# Mutating an antibody Fv against a DUF86 domain-containing protein

Target, a bacterial DUF86 domain-containing protein: MMPVDKERLILLIGKIDESLNILKKIMEDGESLLKDPVRMGSVKYYLIVAIEACIDICNHIVAKEHLGTPDSYSGCFDILQKFSIIDEHLAAKMTSMAKFRNLLVHLYWKVDDYRVYEILQKNLQDFKEFIKQVSSKYLINDH

Starting Fv, numbered sequentially along each chain: VH: QVQLQESGPGLVKPSETLSLTCSISGVSIEDYELSWIRQSPGKGLEWIGYILFSGVSDYNPSLKSRLTISVDTSKNQFSLKITSVTAADTAVYYCASSELGSSSAFKYWGQGTPVTVSS VL: EIVLTQSPATLSVSPGGRASLSCRASQSIDVFLSWYQQKPGQAPRLVIYGASRRATDISPRFSGSRSGTDFNLTISRMQSGDFAVYFCQQTMSDFYTFGQGTKLEIK

Computed backbone of the complex, before any changes:
């Protein structure tokens, strides 16, 4: 049985942080984003990258610690919560974000740019909280 | 096509629990943010709280200690419980929803169900 | 808490006329303001979201605008079905709030 690969966690956390930094810079444009399809396309891309990196972290932990088999693309967050790796509130938020990612990728014609703008302005903190809770479990170790 | 319908007792005694259910038809509730709103002459329209299919929820801070909102995806329903009710909880109660891919504005509303808190 | 203050409380307009309703937010809410129409005995109906975006099947006679924390709903060429109570609502905070309403009545 192999322990959780800390190098892989650090890499994936790095992808989330990189995406968040770019998204925060784009946020400075404010509501003008709703009239800029190029910048809106960038927002959608970096949201997808950030969400997928969270899911990859989640699946890696579930697999390496043998915590079960997710029953859906986002089901791994429920498993992390069940084993107290993340709290219940965060697990529910990440599951909902994964649902939104599926809309962006598979049902993009149903996604209103106004909704993407709402998420950009209101929900980026959820990614930071995910990094914080995962890091405190696996990356903040005394030797 | 999307239809919401509130159900539950119209009369509740003070100090007891108000319990309502909203049924959604025509669509899966997994694609929606689900809210309860009430309307009274004294307070007008008052948002109570919301829930997502994932279980994430947030509540009006003034009611938070007395509220539970829950979702049952298998029945395509979500519910509201308010404990320790008083006359101030007398209102018309609406369930409402917004599409997750659209805005957080309430596009779909139930017809509303009046609830009276009275001894 | 974000307070939304609507004015006037009641507005009288002749059929065919033009109405302008105001909603002022107590702090910045970006564009996260919606307008609802409510007729007696009915649930509210979404008219405008995102300050200026018309909801599905809403007549272009309805328009919304924003200047800072001041928001306006304008209804041109008033028809009988437009006389109702109008509410604004914000979704900037996790605690959604409504304005107290403006009654739009026939003059």
């Amino acid at each position: 049985m192999m322990p959780v690969d800390k190098e892989r966690l650090i890499l994936l956390i790095g992808k989330i942080d990189e995406s968040l930094n770019i998204l925060k810079k784009i946020m400075e444009d404010g509501e003008s984003l709703l009239k800029d399809p190029v910048r809106m396309g960038s927002v959608k891309y970096y949201l997808i990258v950030a969400i997928e990196a969270c899911i990859d972290i989640c699946n890696h932990i579930v697999a390496k610690e043998h915590l079960g088999t997710p029953d859906s693309y986002s089901g791994c967050f429920d498993i992390l919560q069940k084993f107290s790796i993340i709290d219940e509130h965060l697990a529910a938020k990440m599951t909902s974000m994964a649902k939104f990612r599926n809309l962006l990728v598979h049902l993009y014609w149903k996604v209103d740019d106004y909704r993407v703008y709402e998420i950009l302005q209101k929900n980026l903190q959820d990614f930071k909280e995910f990094i914080k809770q995962v890091s405190s479990k696996y990356l903040i170790n005394d030797h | 096509q999307v239809q919401l319908q509130e159900s539950g007792p119209g009369l509740v005694k003070p100090s007891e629990t108000l319990s309502l259910t909203c049924s959604i038809s025509g669509v899966s509730i997994e694609d929606y943010e689900l809210s309860w709103i009430r309307q009274s002459p004294g307070k007008g329209l008052e948002w109570i709280g919301y829930i997502l299919f994932s279980g994430v929820s947030d509540y009006n801070p003034s009611l938070k200690s007395r509220l539970t909102i829950s979702v049952d995806t298998s029945k395509n329903q979500f519910s509201l419980k308010i404990t320790s009710v008083t006359a101030a909880d007398t209102a018309v109660y609406y369930c409402a929803s917004s599409e997750l891919g659209s805005s957080s504005a309430f596009k779909y509303w139930g017809q509303g169900t009046p609830v009276t808190v009275s001894s | 808490e974000i307070v939304l203050t609507q004015s006037p409380a009641t507005l009288s307009v002749s059929p065919g006329g033009r109405a302008s309703l105001s909603c002022r937010a107590s702090q910045s809410i970006d564009v996260f303001l919606s307008w609802y129409q409510q007729k007696p005995g009915q649930a509210p109906r979404l008219v405008i979201y995102g300050a200026s975006r018309r909801a599905t099947d809403i007549s272009p006679r309805f328009s919304g605008s924003r200047s800072g924390t001041d928001f306006n709903l304008t209804i041109s060429r008033m028809q009988s079905g437009d006389f109702a109570v109008y509410f604004c609502q914000q979704t900037m905070s996790d605690f959604y709030t409504f304005g107290q309403g403006t009654k739009l009545e026939i003059k």

All structures and binding outcomes here come from computation, not experiment.

Trial 1. With heavy-chain Val56→Asp, Leu100→Phe and Ser103→Tyr, the design is predicted to bind far worse than the starting baseline. The original residues rest against target Ala92, Lys99 and Tyr114, respectively, whereas the variant has no reliable pose. Two bulky rings in CDR-H3 may crowd the interface, and a charge may sit poorly against alanine.

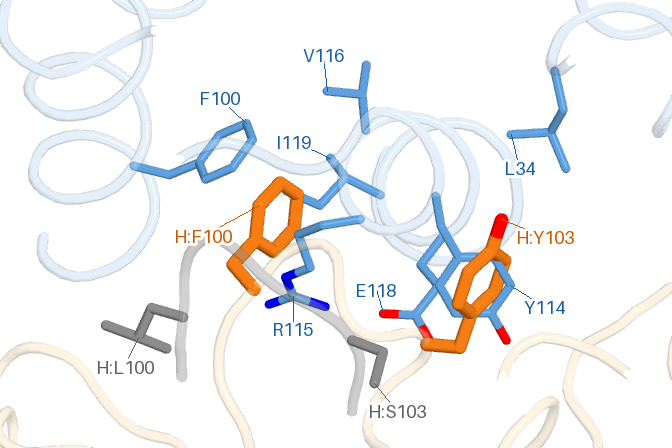
Heavy-chain Leu100→Phe and Ser103→Tyr, overlaid on the earlier pose near target Tyr114, Arg115 and Glu118, with old side chains gray, new ones orange and target residues blue. Here and below, any dashes link polar atoms that lie close in one sampled model; the text goes by what most predictions agree on, which may be fewer bonds.

Trial 2. Heavy-chain Asp31→Trp and Ser102→Asp, with light-chain Gly50→Asn, rank far worse. Trp31 trades a salt bridge to target Lys99 for packing on Lys99 and Leu103, while Asp102 brings a like charge near target Asp112. Asn50 meets target Tyr114, but three other binder residues lose that ring. Repulsion and crowding may both contribute.

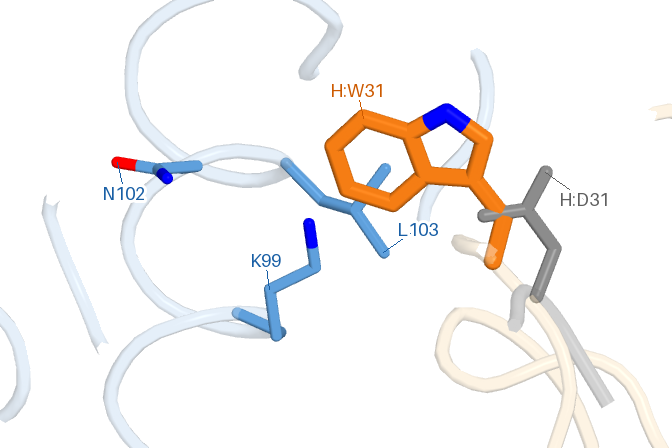
Heavy-chain Asp31→Trp beside target Lys99, Asn102 and Leu103.

Trial 3. Light-chain Tyr49→Phe, Gly50→Glu and Tyr96→Arg give a much poorer predicted binder. No dependable pose emerges. Phenylalanine lacks the hydroxyl that Tyr49 offers target Asp112, and glutamate adds bulk and charge where Gly50 grazes target Tyr114. Tyr96 has no stable contact to lose.

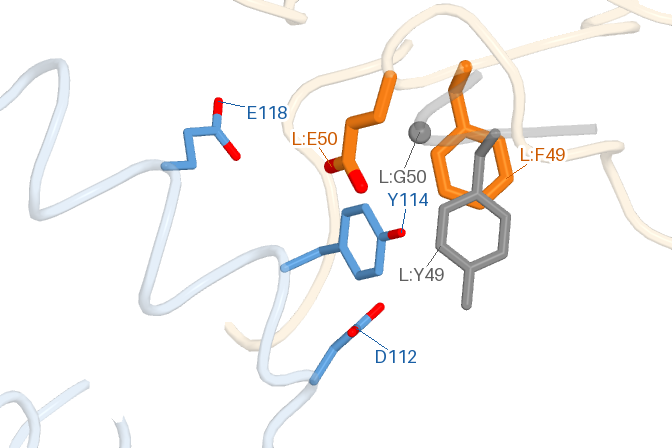
Light-chain Gly50→Glu and Tyr49→Phe with target Asp112, Tyr114 and Glu118.

Trial 4. Light-chain Tyr49→Lys and Thr91→Ser leave the ranking about level, and the baseline stays. Lys49 replaces a hydrogen bond to target Asp112 with a salt bridge but gives up packing on Tyr114, perhaps an even exchange. Ser91 keeps the hydrogen bond to target Lys122, which uses the binder's backbone.

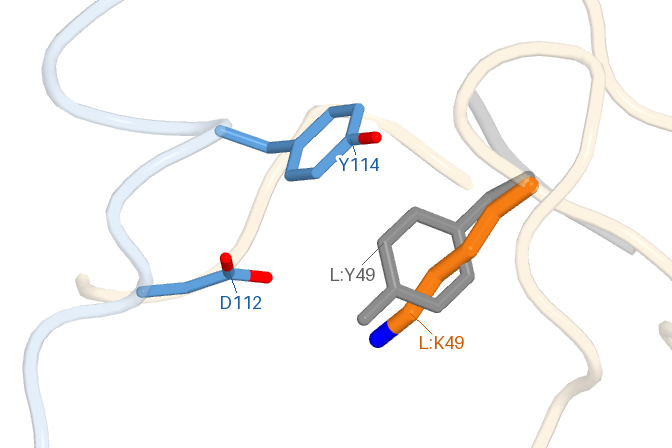
Light-chain Tyr49→Lys near target Asp112 and Tyr114.

Trial 5. The combination of heavy-chain Gly101→Val and Ser102→Tyr with light-chain Asp30→His is predicted to bind much worse. Val101 and Tyr102 reach target Leu103 and Lys110, but the backbone hydrogen bond from position 101 to target Asp112 disappears. His30 loses both the hydrogen bond and the packing with target Tyr117. These losses apparently outweigh removing Asp30's charge from beside target Glu31.

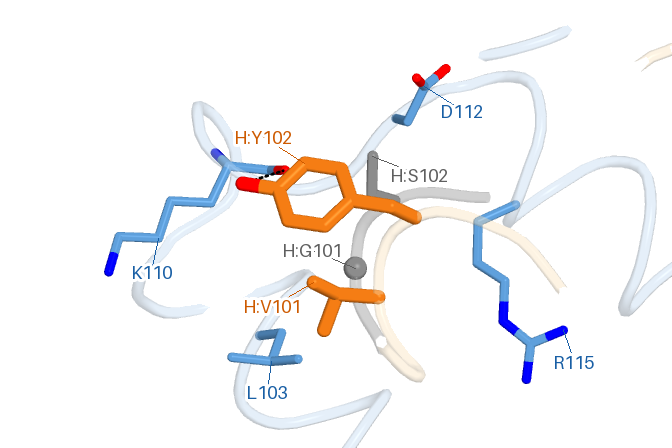
Heavy-chain Gly101→Val and Ser102→Tyr among target Leu103, Lys110, Asp112 and Arg115.

Trial 6. Light-chain Val31→Ile and Tyr49→Asn produce a better predicted binder, which becomes the baseline. Valine packs only on target Glu31, while the longer isoleucine also reaches Tyr114 and Tyr117, whose rings suit a hydrocarbon partner. Asn49 makes no lasting contact, and light-chain Phe32 leaves Tyr114. Isoleucine is the likelier source of the gain, though the pair is not separated.

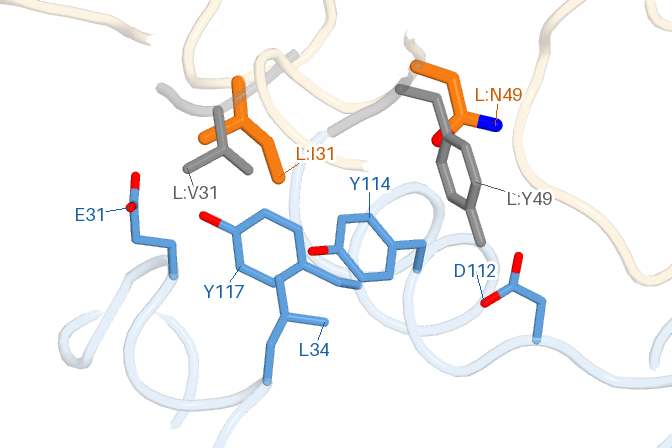
Light-chain Val31→Ile and Tyr49→Asn with target Glu31, Asp112, Tyr114 and Tyr117.

Trial 7. Heavy-chain Gly101→Tyr and Ser104→Thr, with the light-chain reversion Asn49→Tyr, rank worse. Tyr101 keeps the backbone bond to target Asp112 and adds packing on Lys110 and Val111. Thr104 adds packing on target Glu118, and Tyr49 returns to target Tyr114. Although heavy-chain Leu52 slips off target Ser96, the contacts do not readily explain the decline.

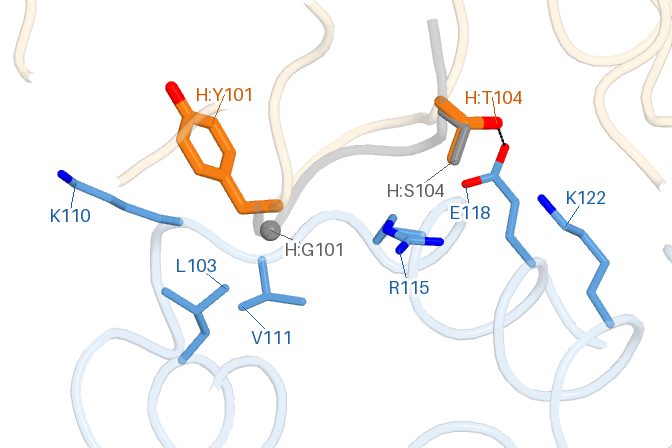
Heavy-chain Gly101→Tyr and Ser104→Thr near target Lys110, Val111 and Glu118.

Trial 8. Heavy-chain Ser102→Trp and light-chain Thr91→Tyr rank about the same as the baseline and are not kept. Trp102 lies against target Asp112, which serine only skims. Tyr91 retains the backbone bond to target Lys122 and adds packing on Glu118. Loss of the salt bridge between heavy-chain Asp31 and target Lys99 may offset these additions.

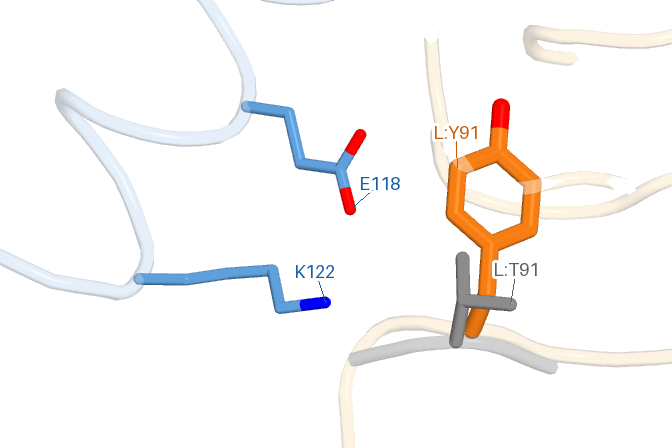
Light-chain Thr91→Tyr beside target Glu118 and Lys122.

Trial 9. Predicted binding is essentially unchanged by heavy-chain Leu52→Glu and Gly101→Tyr with light-chain Ile31→Val, so the baseline stands. Glu52 hydrogen-bonds to target Ser96 where leucine merely packs, and Tyr101 covers target Leu103, Lys110 and Val111. However, Val31 falls short of target Tyr114, and contacts with target His89 and Lys122 are lost. The changes seem to cancel.

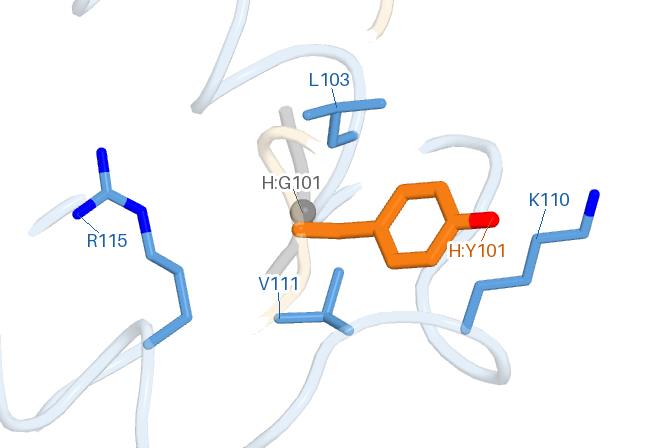
Heavy-chain Gly101→Tyr with target Leu103, Lys110, Val111 and Arg115.

Trial 10. The design ranks far worse with heavy-chain Asp31→Gly and Ser102→Gly plus light-chain Arg53→Asn. Two salt bridges vanish, from Asp31 to target Lys99 and from Arg53 to target Asp112, although Asn53 still touches target Tyr114. Gly102, like serine, makes only glancing contact. Losing both charge pairs is a plausible cause, and the glycines may also loosen their loops.

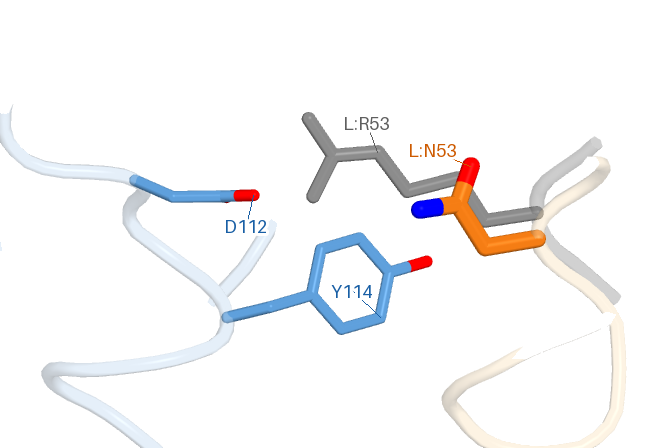
Light-chain Arg53→Asn near target Asp112 and Tyr114.

Trial 11. Light-chain Gly50→His, Ser93→Thr and Asp94→Pro make a far poorer predicted binder. Its pose is too uncertain for contacts to be read. Proline cannot form the baseline's salt bridge from Asp94 to target Lys93, while Ser93 only brushes target Lys122. As with asparagine and glutamate, histidine at position 50 may not fit beside target Tyr114.

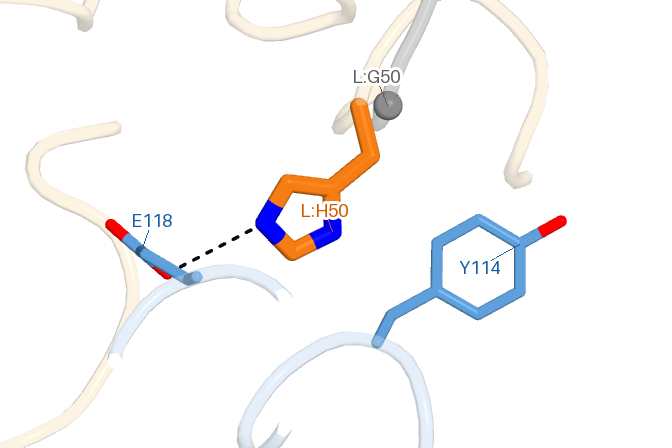
Light-chain Gly50→His beside target Tyr114 and Glu118.

Trial 12. Heavy-chain Leu52→Glu, Val56→Leu and Gly101→Tyr are together predicted to improve binding and are carried forward. Glu52 and Tyr101 repeat their contacts from trial 9. Leu56 packs on target Ala92 and Lys93, where valine meets Ala92 and Thr95, and heavy-chain Ser54 gains a hydrogen bond to the Ala92 backbone. This variant differs from trial 9 only in having Leu56 and light-chain Ile31, so one or both of these longer hydrophobic side chains account for its advantage over that design.

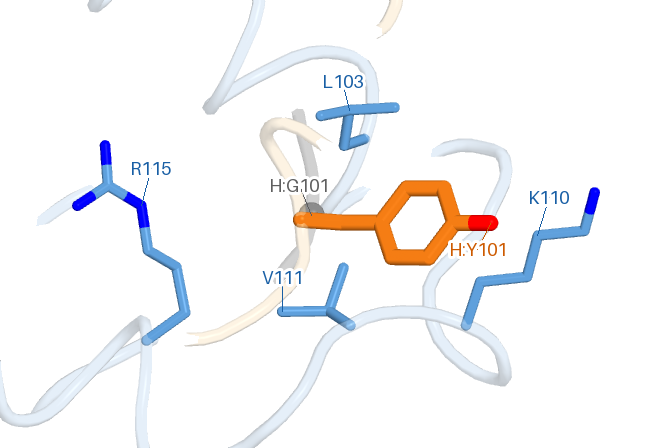
Heavy-chain Gly101→Tyr among target Leu103, Lys110, Val111 and Arg115.

Trial 13. With heavy-chain Glu52→Leu, Ser54→Arg and Leu56→Phe, the design is predicted to bind worse. Arg54 forms salt bridges to target Asp71 and Asp78, and Phe56 spreads over target Asp78, Glu88, Ala91 and Ala92. Yet the hydrogen bonds from positions 52 and 54 to target Ser96 and Ala92 are gone, and heavy-chain Phe53 leaves target Thr95 and Lys99. The larger residues appear to draw CDR-H2 from its seat on this helix.

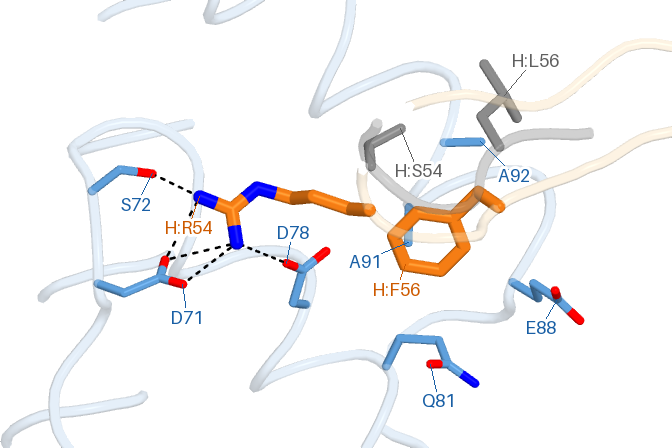
Heavy-chain Ser54→Arg and Leu56→Phe, with the old binder overlaid on the new pose, near target Asp71, Asp78, Glu88 and Ala92.

Trial 14. A poorer predicted binder results from heavy-chain Ser54→Ala and Ser104→Asp with light-chain Asp30→Ser. Lacking a hydroxyl, Ala54 loses the hydrogen bonds to target Ala92 and Ser96, and heavy-chain Phe53 again loses its packing. Asp104 gains salt bridges to target Arg115 and Lys122 but sits near the like-charged Glu118. Ser30 hardly reaches target Tyr117. The new charge pairs seem insufficient compensation.

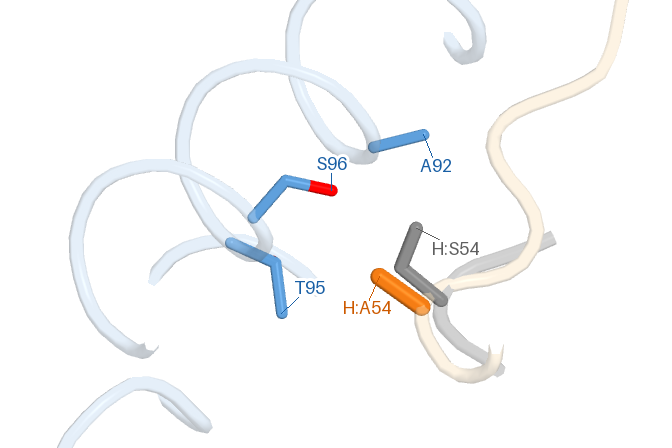
Heavy-chain Ser54→Ala with target Ala92, Thr95 and Ser96.

Trial 15. Heavy-chain Glu33→Gln and Ser104→Thr, with light-chain Ile29→Val, rank better and are kept. Thr104 preserves serine's hydrogen bonds to target Glu118 and adds packing, presumably through its methyl group. Positions 33 and 29 make no consistent contact before or after, but light-chain Phe32 regains target Tyr114 and Lys122. Since Thr104 also appears in the poorer trial 7, indirect effects of the other mutations may matter.

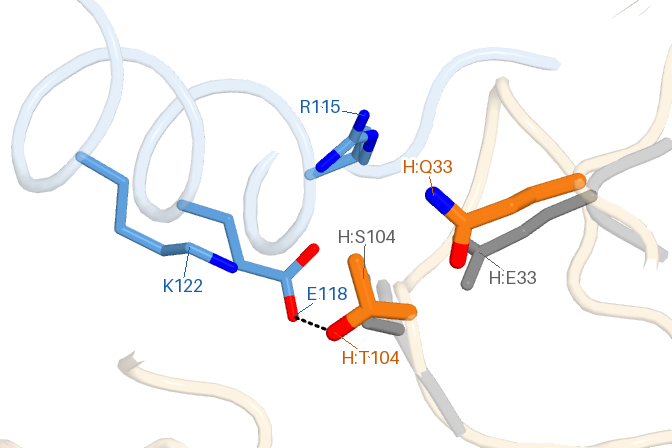
Heavy-chain Ser104→Thr and Glu33→Gln, with target Arg115, Glu118 and Lys122.

The best design combines the mutations of trials 6, 12 and 15, has a confidently modelled interface, and is predicted to bind far better than the start.

Final sequence: VH: QVQLQESGPGLVKPSETLSLTCSISGVSIEDYQLSWIRQSPGKGLEWIGYIEFSGLSDYNPSLKSRLTISVDTSKNQFSLKITSVTAADTAVYYCASSELYSSTAFKYWGQGTPVTVSS VL: EIVLTQSPATLSVSPGGRASLSCRASQSVDIFLSWYQQKPGQAPRLVINGASRRATDISPRFSGSRSGTDFNLTISRMQSGDFAVYFCQQTMSDFYTFGQGTKLEIK

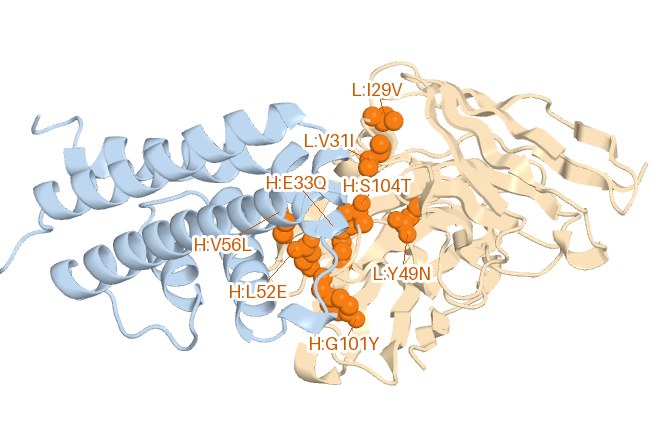
The final complex, with the target pale blue, the binder pale orange and side chains that differ from the start as orange spheres.

The predictions favor hydrophobic cover for target Tyr114 and Tyr117, supplied by light-chain Ile31 and Phe32, with a hydrogen bond from light-chain Asp30 to Tyr117. Along the target helix from Ala92 to Lys99, they favor heavy-chain hydrogen-bonding residues at 52 and 54, the latter small, with an aromatic at 53 and leucine at 56. In CDR-H3, they favor backbone bonds to target Asp112 and Arg115, room for tyrosine at 101, and a small hydroxyl side chain at 104 facing Glu118. Complementary charges complete the site: heavy-chain Asp31 pairs with target Lys99, and light-chain Arg53 and Arg66 with target Asp112 and Glu31.

Changes to avoid, though all are seen only in combination, include any enlargement of light-chain Gly50, acids at heavy-chain 102 or 104, and bulky CDR-H2 residues that gain new contacts at the cost of the hydrogen bonds to target Ala92 and Ser96.